User: What surface does this 72-residue minibinder cover on its target, a YkgJ family cysteine cluster protein from Desulfobulbaceae?

Target: MTTQAAKDLTTYYSGSITDKLRVARRLYQQHGPRLLQNRDITDTLESLQHKANDLDEQMLAMGMGARCSACAARVDGGCCSSYMAGNTDGIVLLINLLLGISITPADNGEECCYLGPRGCIFTIKPIFCLNYNCSHIQQEATKEELKNLEIRTGALLSEQIGLEKLLLQLAEK

Starting binder: SVEEIKEEIKELFEEFQENSNTPEAYIQEAERFQKQLYLILGEKATRLLQKVANDEYKSAEEVLEDVEKVFQ

This is the structural model for those sequences.
Amino acid sequence: MTTQAAKDLTTYYSGSITDKLRVARRLYQQHGPRLLQNRDITDTLESLQHKANDLDEQMLAMGMGARCSACAARVDGGCCSSYMAGNTDGIVLLINLLLGISITPADNGEECCYLGPRGCIFTIKPIFCLNYNCSHIQQEATKEELKNLEIRTGALLSEQIGLEKLLLQLAEK
Amino acid sequence: SVEEIKEEIKELFEEFQENSNTPEAYIQEAERFQKQLYLILGEKATRLLQKVANDEYKSAEEVLEDVEKVFQ
Repeated sequence: MTTQAAKDLTTYYSGSITDKLRVARRLYQQHGPRLLQNRDITDTLESLQHKANDLDEQMLAMGMGARCSACAARVDGGCCSSYMAGNTDGIVLLINLLLGISITPADNGEECCYLGPRGCIFTIKPIFCLNYNCSHIQQEATKEELKNLEIRTGALLSEQIGLEKLLLQLAEK
Repeated sequence: SVEEIKEEIKELFEEFQENSNTPEAYIQEAERFQKQLYLILGEKATRLLQKVANDEYKSAEEVLEDVEKVFQ
């Protein structure tokens, strides 16, 4: 595990935003059709899409769609800073490509280059972003809403990390 | 053993702290530490991952207190 983690850091997790996107696009171009015919991969991708939709529905029910848009419009921006884009690794980018997401970084200044007109373009987000509870969530969510958010986040993360392991094993073939 | 797990997590957190001197470095190192926590503790780590993302841990001892709760 630790030895594999060090190898992964040098191959898929290092470099600039441009480097990581280039690697992800190359892997998608070279291996995408084969990966999308692998039943373990496609079953996991389908499960991830379902869990991401469940999480989005929870966030919308909590009113977070409108609040996040309002925060992003302010000078200081919301929680989606340009530093978040640099943290997005090549495997997260590959997963989104496999889910059919078009990835075109935008010139958003101090905000994340992956922030689109309707929010983050990603279906599957970096672990940091997935686990961030902004002040709106912390101040306004009920105990039940926070508990449901934790459950849905944990379930999604379990599948996301599992898929990452599978992709690392298969992409090196 | 639980004590071996706690020592490993302590070392990982201390490494994370040493490398997290800027906002950009914090985000990058926090994600690395979050992944390490998940790989060691599984789904029970979710609350710890949230505290890391929100910069709520001030010391390794606070992290280890939460690790103890995972094993209770």

Reply: The binder's second helix lies across target Y83, M84, N87, I127 and F128, reaching I161 and E164. Its third helix covers target N131 to N133 and the helix from E150 to S158. All structures and effects here come from computational predictions, not measurements.

User: Binder Q28 grazes target G86 and N87, E31 hydrogen-bonds to target N87 and the F128 backbone, and Q50 rests on target N131 and E150. Is binding better after Q28→T, E31→K and Q50→R?

Reply: No, it's predicted to be far worse, with no reliable placement on the target. Losing E31's hydrogen bonds may matter, but the substitutions can't be separated.

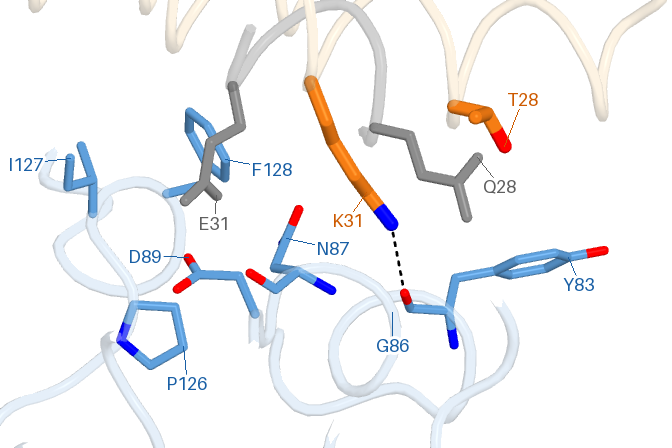
E31→K and Q28→T near target N87, D89, I127 and F128, with old side chains gray, new ones orange and target residues blue. Dashes in these pictures mark polar contacts in a single prediction; some don't hold up in repeat predictions, and the text doesn't count them.

User: Does Q50→F alone, beside target N131 and E150, do anything to binding?

Reply: Not really, it's predicted to be neutral. The ring adds target N133 and T153 to its contacts, but binder E31 stops packing against target N87, perhaps offsetting the gain.

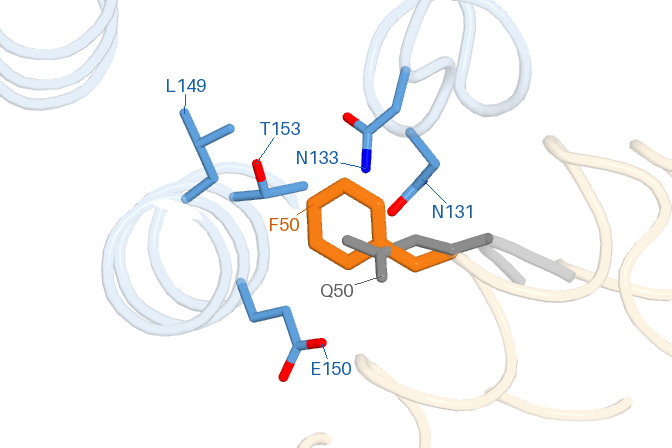
Q50→F among target N131, N133, E150 and T153.

User: Binder Q34 leans on target I127. Does Q34→N weaken binding?

Reply: Yes, drastically in the prediction, which finds no convincing complex. Asparagine is one carbon shorter and may fail to reach that hydrophobic surface.

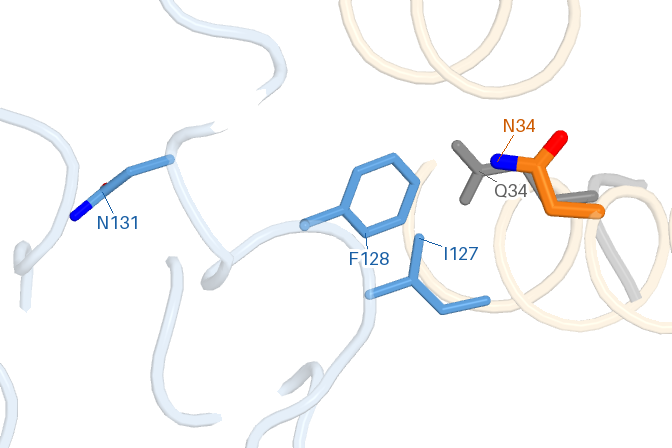
Q34→N beside target I127, F128 and N131.

User: Binder R32 has no stable target contact. Claim: the R32→A variant binds better than the running best. Agree or disagree?

Reply: Disagree; it's computed to be about equal. Alanine makes no stable contact either, so this position probably contributes little.

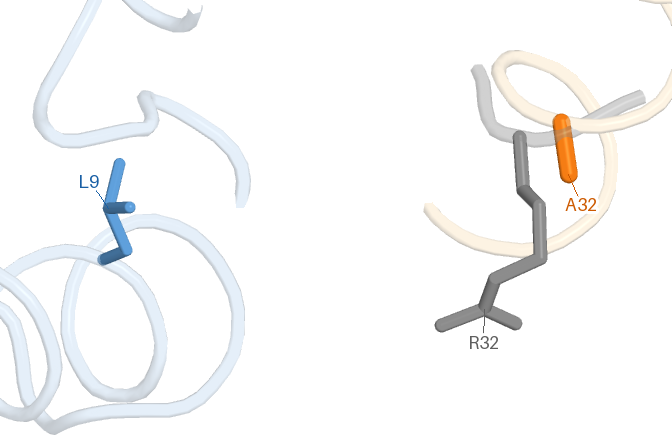
R32→A with target L9.

User: Binder L39 has no lasting contact, R47 touches target E150, and Q50 touches target N131 and E150. Explain briefly how L39→W, R47→A and Q50→S change binding.

Reply: They leave predicted binding about as is. W39 reaches target K165 and S50 hydrogen-bonds to target N133 and the N131 backbone, while A47 only brushes E150. Gains and losses may cancel. The starting design remains the running best.

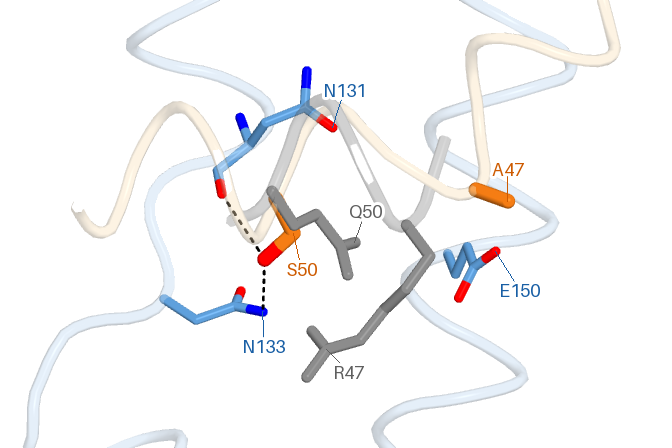
Q50→S and R47→A near target N131, N133 and E150.

User: Binder Q34 meets target I127, Q50 meets target N131 and E150, and N54 lies against target Y132 and N133, bonding to the latter's backbone. Is binding better after Q34→M, Q50→F and N54→K?

Reply: Better, yes, by a large predicted margin, and all three carry forward. M34 spreads over target I127, F128 and N131, F50 also reaches target N133, L149 and T153, and K54 hydrogen-bonds to target Y132 and touches Q138. Flexible, nonpolar methionine plausibly suits the hydrophobic patch. Since Q50→F alone is neutral, the gain probably needs at least one of the others.

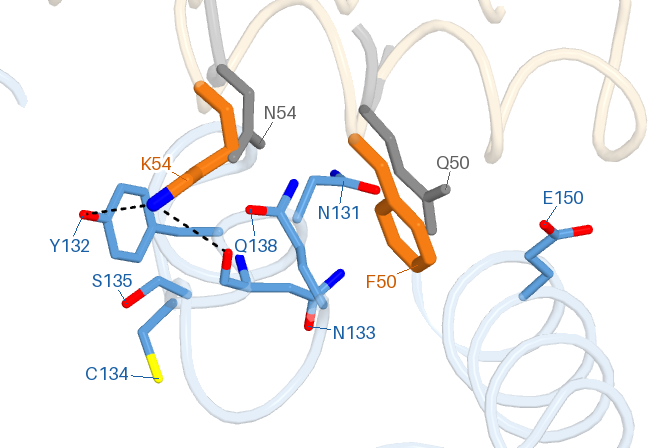
N54→K and Q50→F near target N131, Y132, N133, Q138 and E150.

User: Binder I27 nestles among target Y83, M84, N87 and F128, L39 skims target I161 and K165, and K54 bonds to target Y132. Do I27→L, L39→S and K54→H do anything to binding?

Reply: Yes, they greatly weaken predicted binding. L27 loses target N87, S39 makes no steady contact, and H54 trades the Y132 hydrogen bond for bonds to target Q138 and the N133 backbone. Poorer packing may contribute, but no single cause stands out.

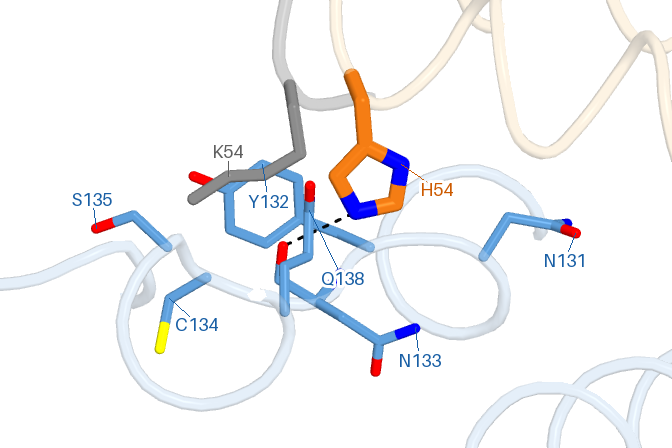
K54→H beside target Y132, N133 and Q138.

User: Binder Q28 grazes target G86 and N87, M34 covers target I127, F128 and N131, and E56 hydrogen-bonds to target Q138. Do Q28→N, M34→Y and E56→Y weaken binding?

Reply: Yes, they're predicted to. N28 stays marginal, Y34 keeps only target F128, and Y56 loses the Q138 bond. A rigid ring may fit the patch less well than methionine, though that isn't isolated.

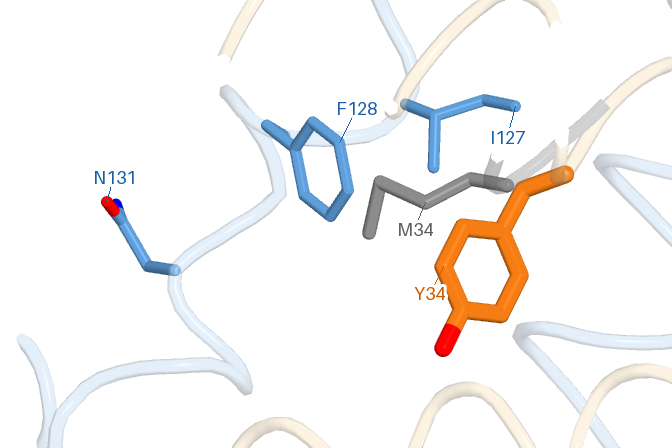
M34→Y beside target I127, F128 and N131.

User: Binder I27 and M34 both touch target F128, while K35 touches target I127 and forms a salt bridge with E164. Claim: the I27→L, M34→W, K35→E variant beats the running best. Agree or disagree?

Reply: Disagree; it's predicted to bind far worse, without a dependable pose. Glutamate could repel target E164 and tryptophan could crowd the patch, but both are guesses.

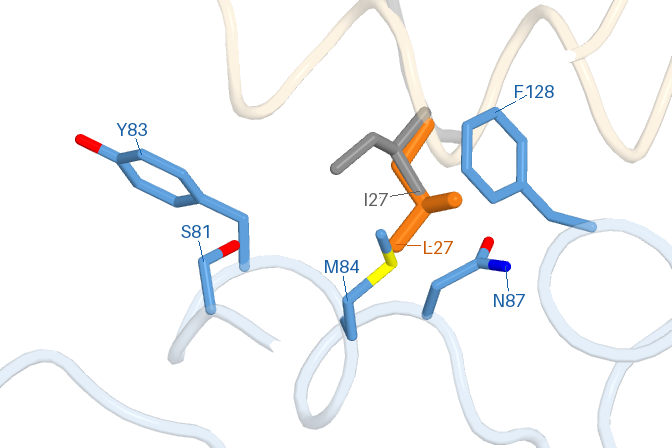
I27→L near target Y83, M84, N87 and F128, with the variant laid onto the earlier pose.

User: Binder A30 sits against target F128, T46 against target E150 and T153, and K54 against target Y132, N133 and Q138. How do A30→K, T46→N and K54→H change binding?

Reply: They severely erode predicted binding, and the binder shifts. K30 leaves target F128 and hardly reaches N131, N46 moves to target G154 and S158, and H54 lies along target N131 to N133. Lysine may be too large for alanine's place, although the other substitutions could share the blame.

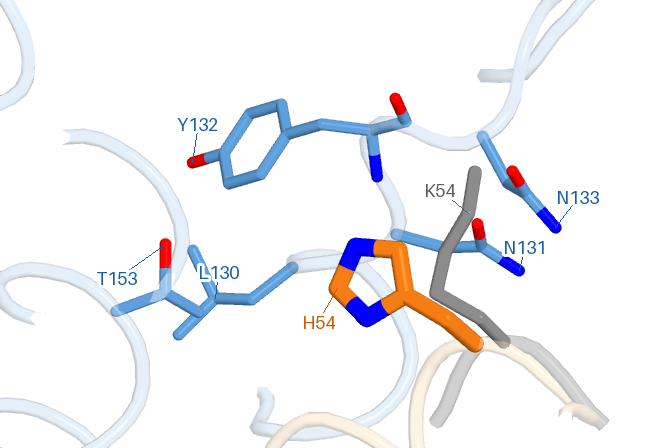
K54→H near target N131, Y132 and N133, with the old binder laid onto the new pose.

User: Binder Y38 rests on target L157, S158 and I161, hydrogen-bonding to S158. Is binding better after Y38→R?

Reply: No, it's predicted to be far worse. Arginine forms salt bridges with target D89 and E164, but the pose changes, and binder P23 and I27 come off target Y83. The acids may draw the binder away from its hydrophobic seat, so new salt bridges needn't help.

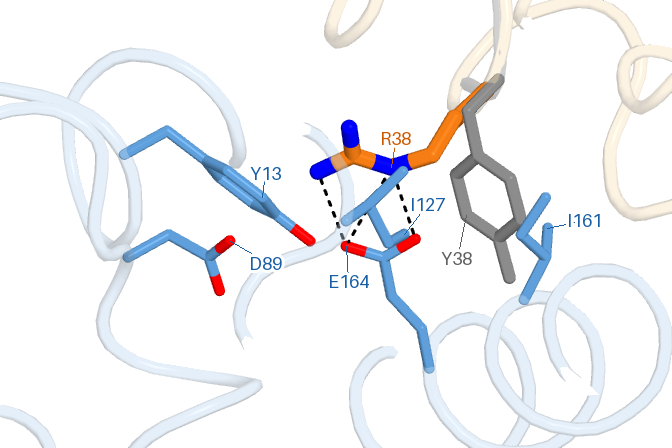
Y38→R near target D89, I127, I161 and E164, with the old binder laid onto the new pose.

User: Binder L49 touches target N131. Does L49→A do anything to binding?

Reply: Yes, it strengthens predicted binding and joins the running best. A49 still touches N131, while binder Y38 gives up target S158 to hydrogen-bond to N131 and pack against I127. The smaller side chain may make room for that rearrangement.

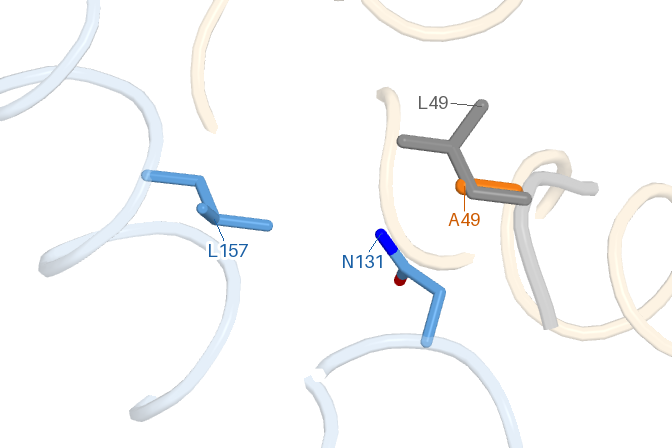
L49→A near target N131 and L157.

User: Binder E43 lies on target G154 and A155, A53 on target F128, N131 and Y132, and K54 bonds to target Q138 and the N133 backbone. Do E43→D, A53→P and K54→Q weaken binding?

Reply: Yes, according to the prediction. D43 retains only target G154, P53 only F128, and Q54 just brushes N131 and N133. Proline may distort the binder's helix, and the shorter residues may lack reach.

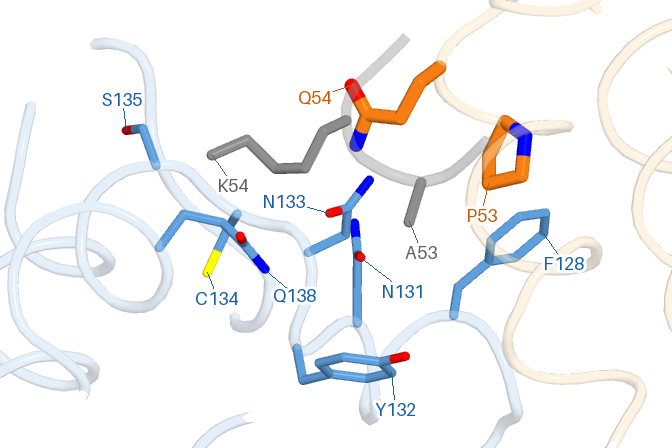
K54→Q and A53→P near target F128, N131, Y132, N133 and Q138.

User: Binder L48 has no persistent target contact. Claim: the L48→I variant beats the running best. Agree or disagree?

Reply: Disagree; predicted binding is about equal. Isoleucine also stays off the target, which probably explains the tolerance.

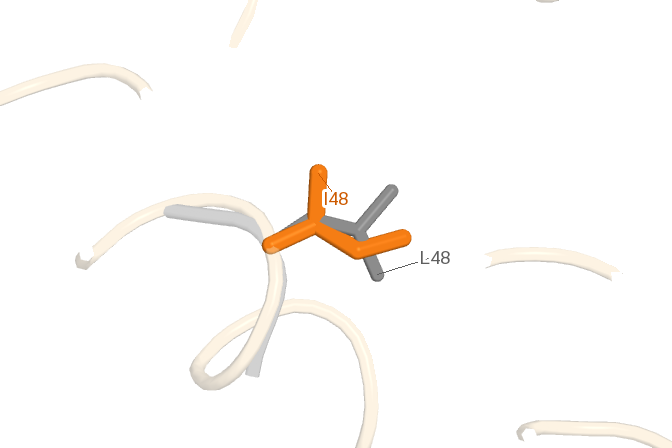
L48→I, with no target residue close enough to draw.

User: Binder I27 touches target Y83, M84, N87 and F128, E31 bonds to target N87 and the I127 and F128 backbone, and F50 covers target N131, L149, E150 and T153. Explain briefly what I27→Y, E31→D and F50→P do.

Reply: They sharply erode predicted binding. Y27 loses target N87, D31 loses the hydrogen bonds while staying near negatively charged target D89, and P50 makes only glancing contact. Aspartate is probably too short and proline may disrupt the helix, but their shares are unknown.

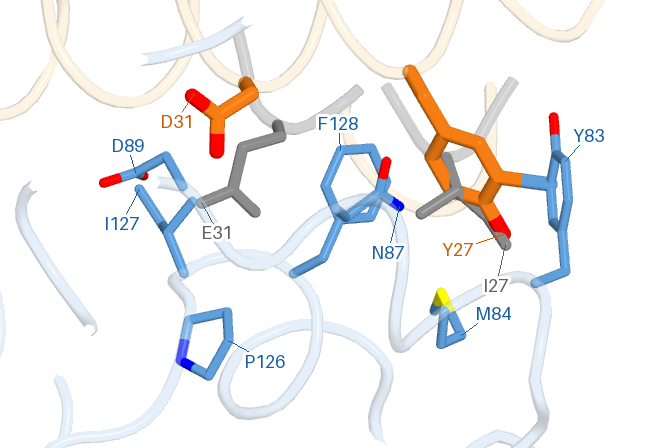
E31→D and I27→Y near target Y83, N87, D89, I127 and F128.

User: Binder E24 lies against target Y83. Is binding better after E24→D?

Reply: No, it's predicted to be worse. D24 still touches Y83, but binder E31 loses target N87 and P126. The contacts don't explain why that follows.

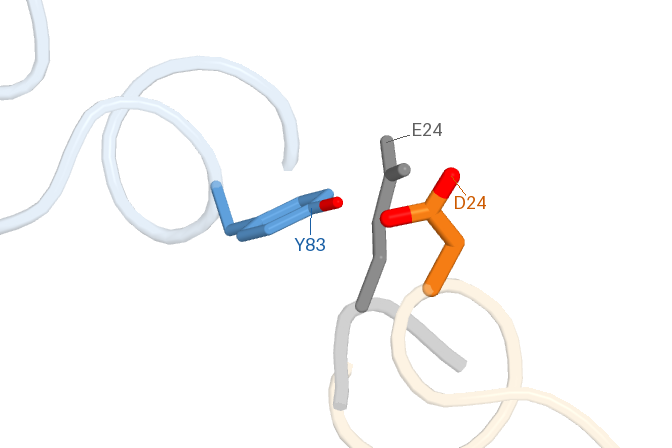
E24→D beside target Y83.

User: Which design is best overall?

Reply: The one carrying Q34→M, L49→A, Q50→F and N54→K. It has a confident modelled interface and is predicted to bind far better than the start.

Final binder: SVEEIKEEIKELFEEFQENSNTPEAYIQEAERFMKQLYLILGEKATRLAFKVAKDEYKSAEEVLEDVEKVFQ

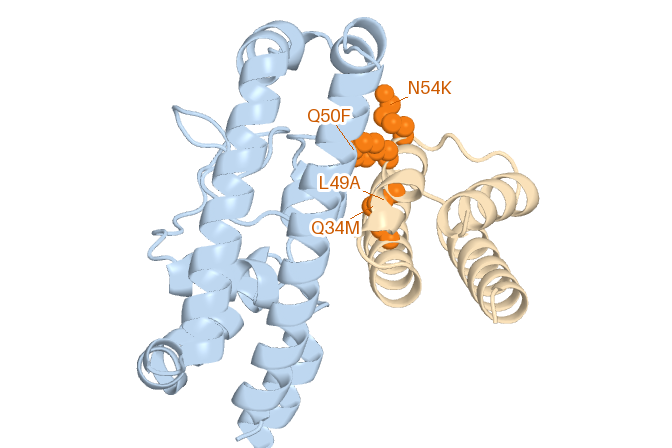
The final complex, with the target pale blue, the binder pale orange and side chains differing from the start as orange spheres.

User: What does this target want from a binder?

Reply: The predictions favor nonpolar coverage of target Y83, M84, I127 and F128, supplied by binder I27, a small A30 and a flexible M34, with the Y38 ring against target I127, L157 and I161. Long polar side chains border that core: binder E31 bonds to target N87 and nearby backbone, K35 pairs with target E164, and K54 reaches target N133 and Q138. Near target N131 they favor alanine at binder 49 and retain it at 53, while 50 accepts glutamine or phenylalanine. Binder 32 and 48 tolerate the substitutions tried.

Taken singly, aspartate at binder 24, asparagine at 34 and arginine at 38 all lower predicted binding. With less certainty, since they come in combinations, the predictions also discourage replacing I27 or E31, rings at 34, reversing the charge at 35, bulk at 30, and proline in the third helix.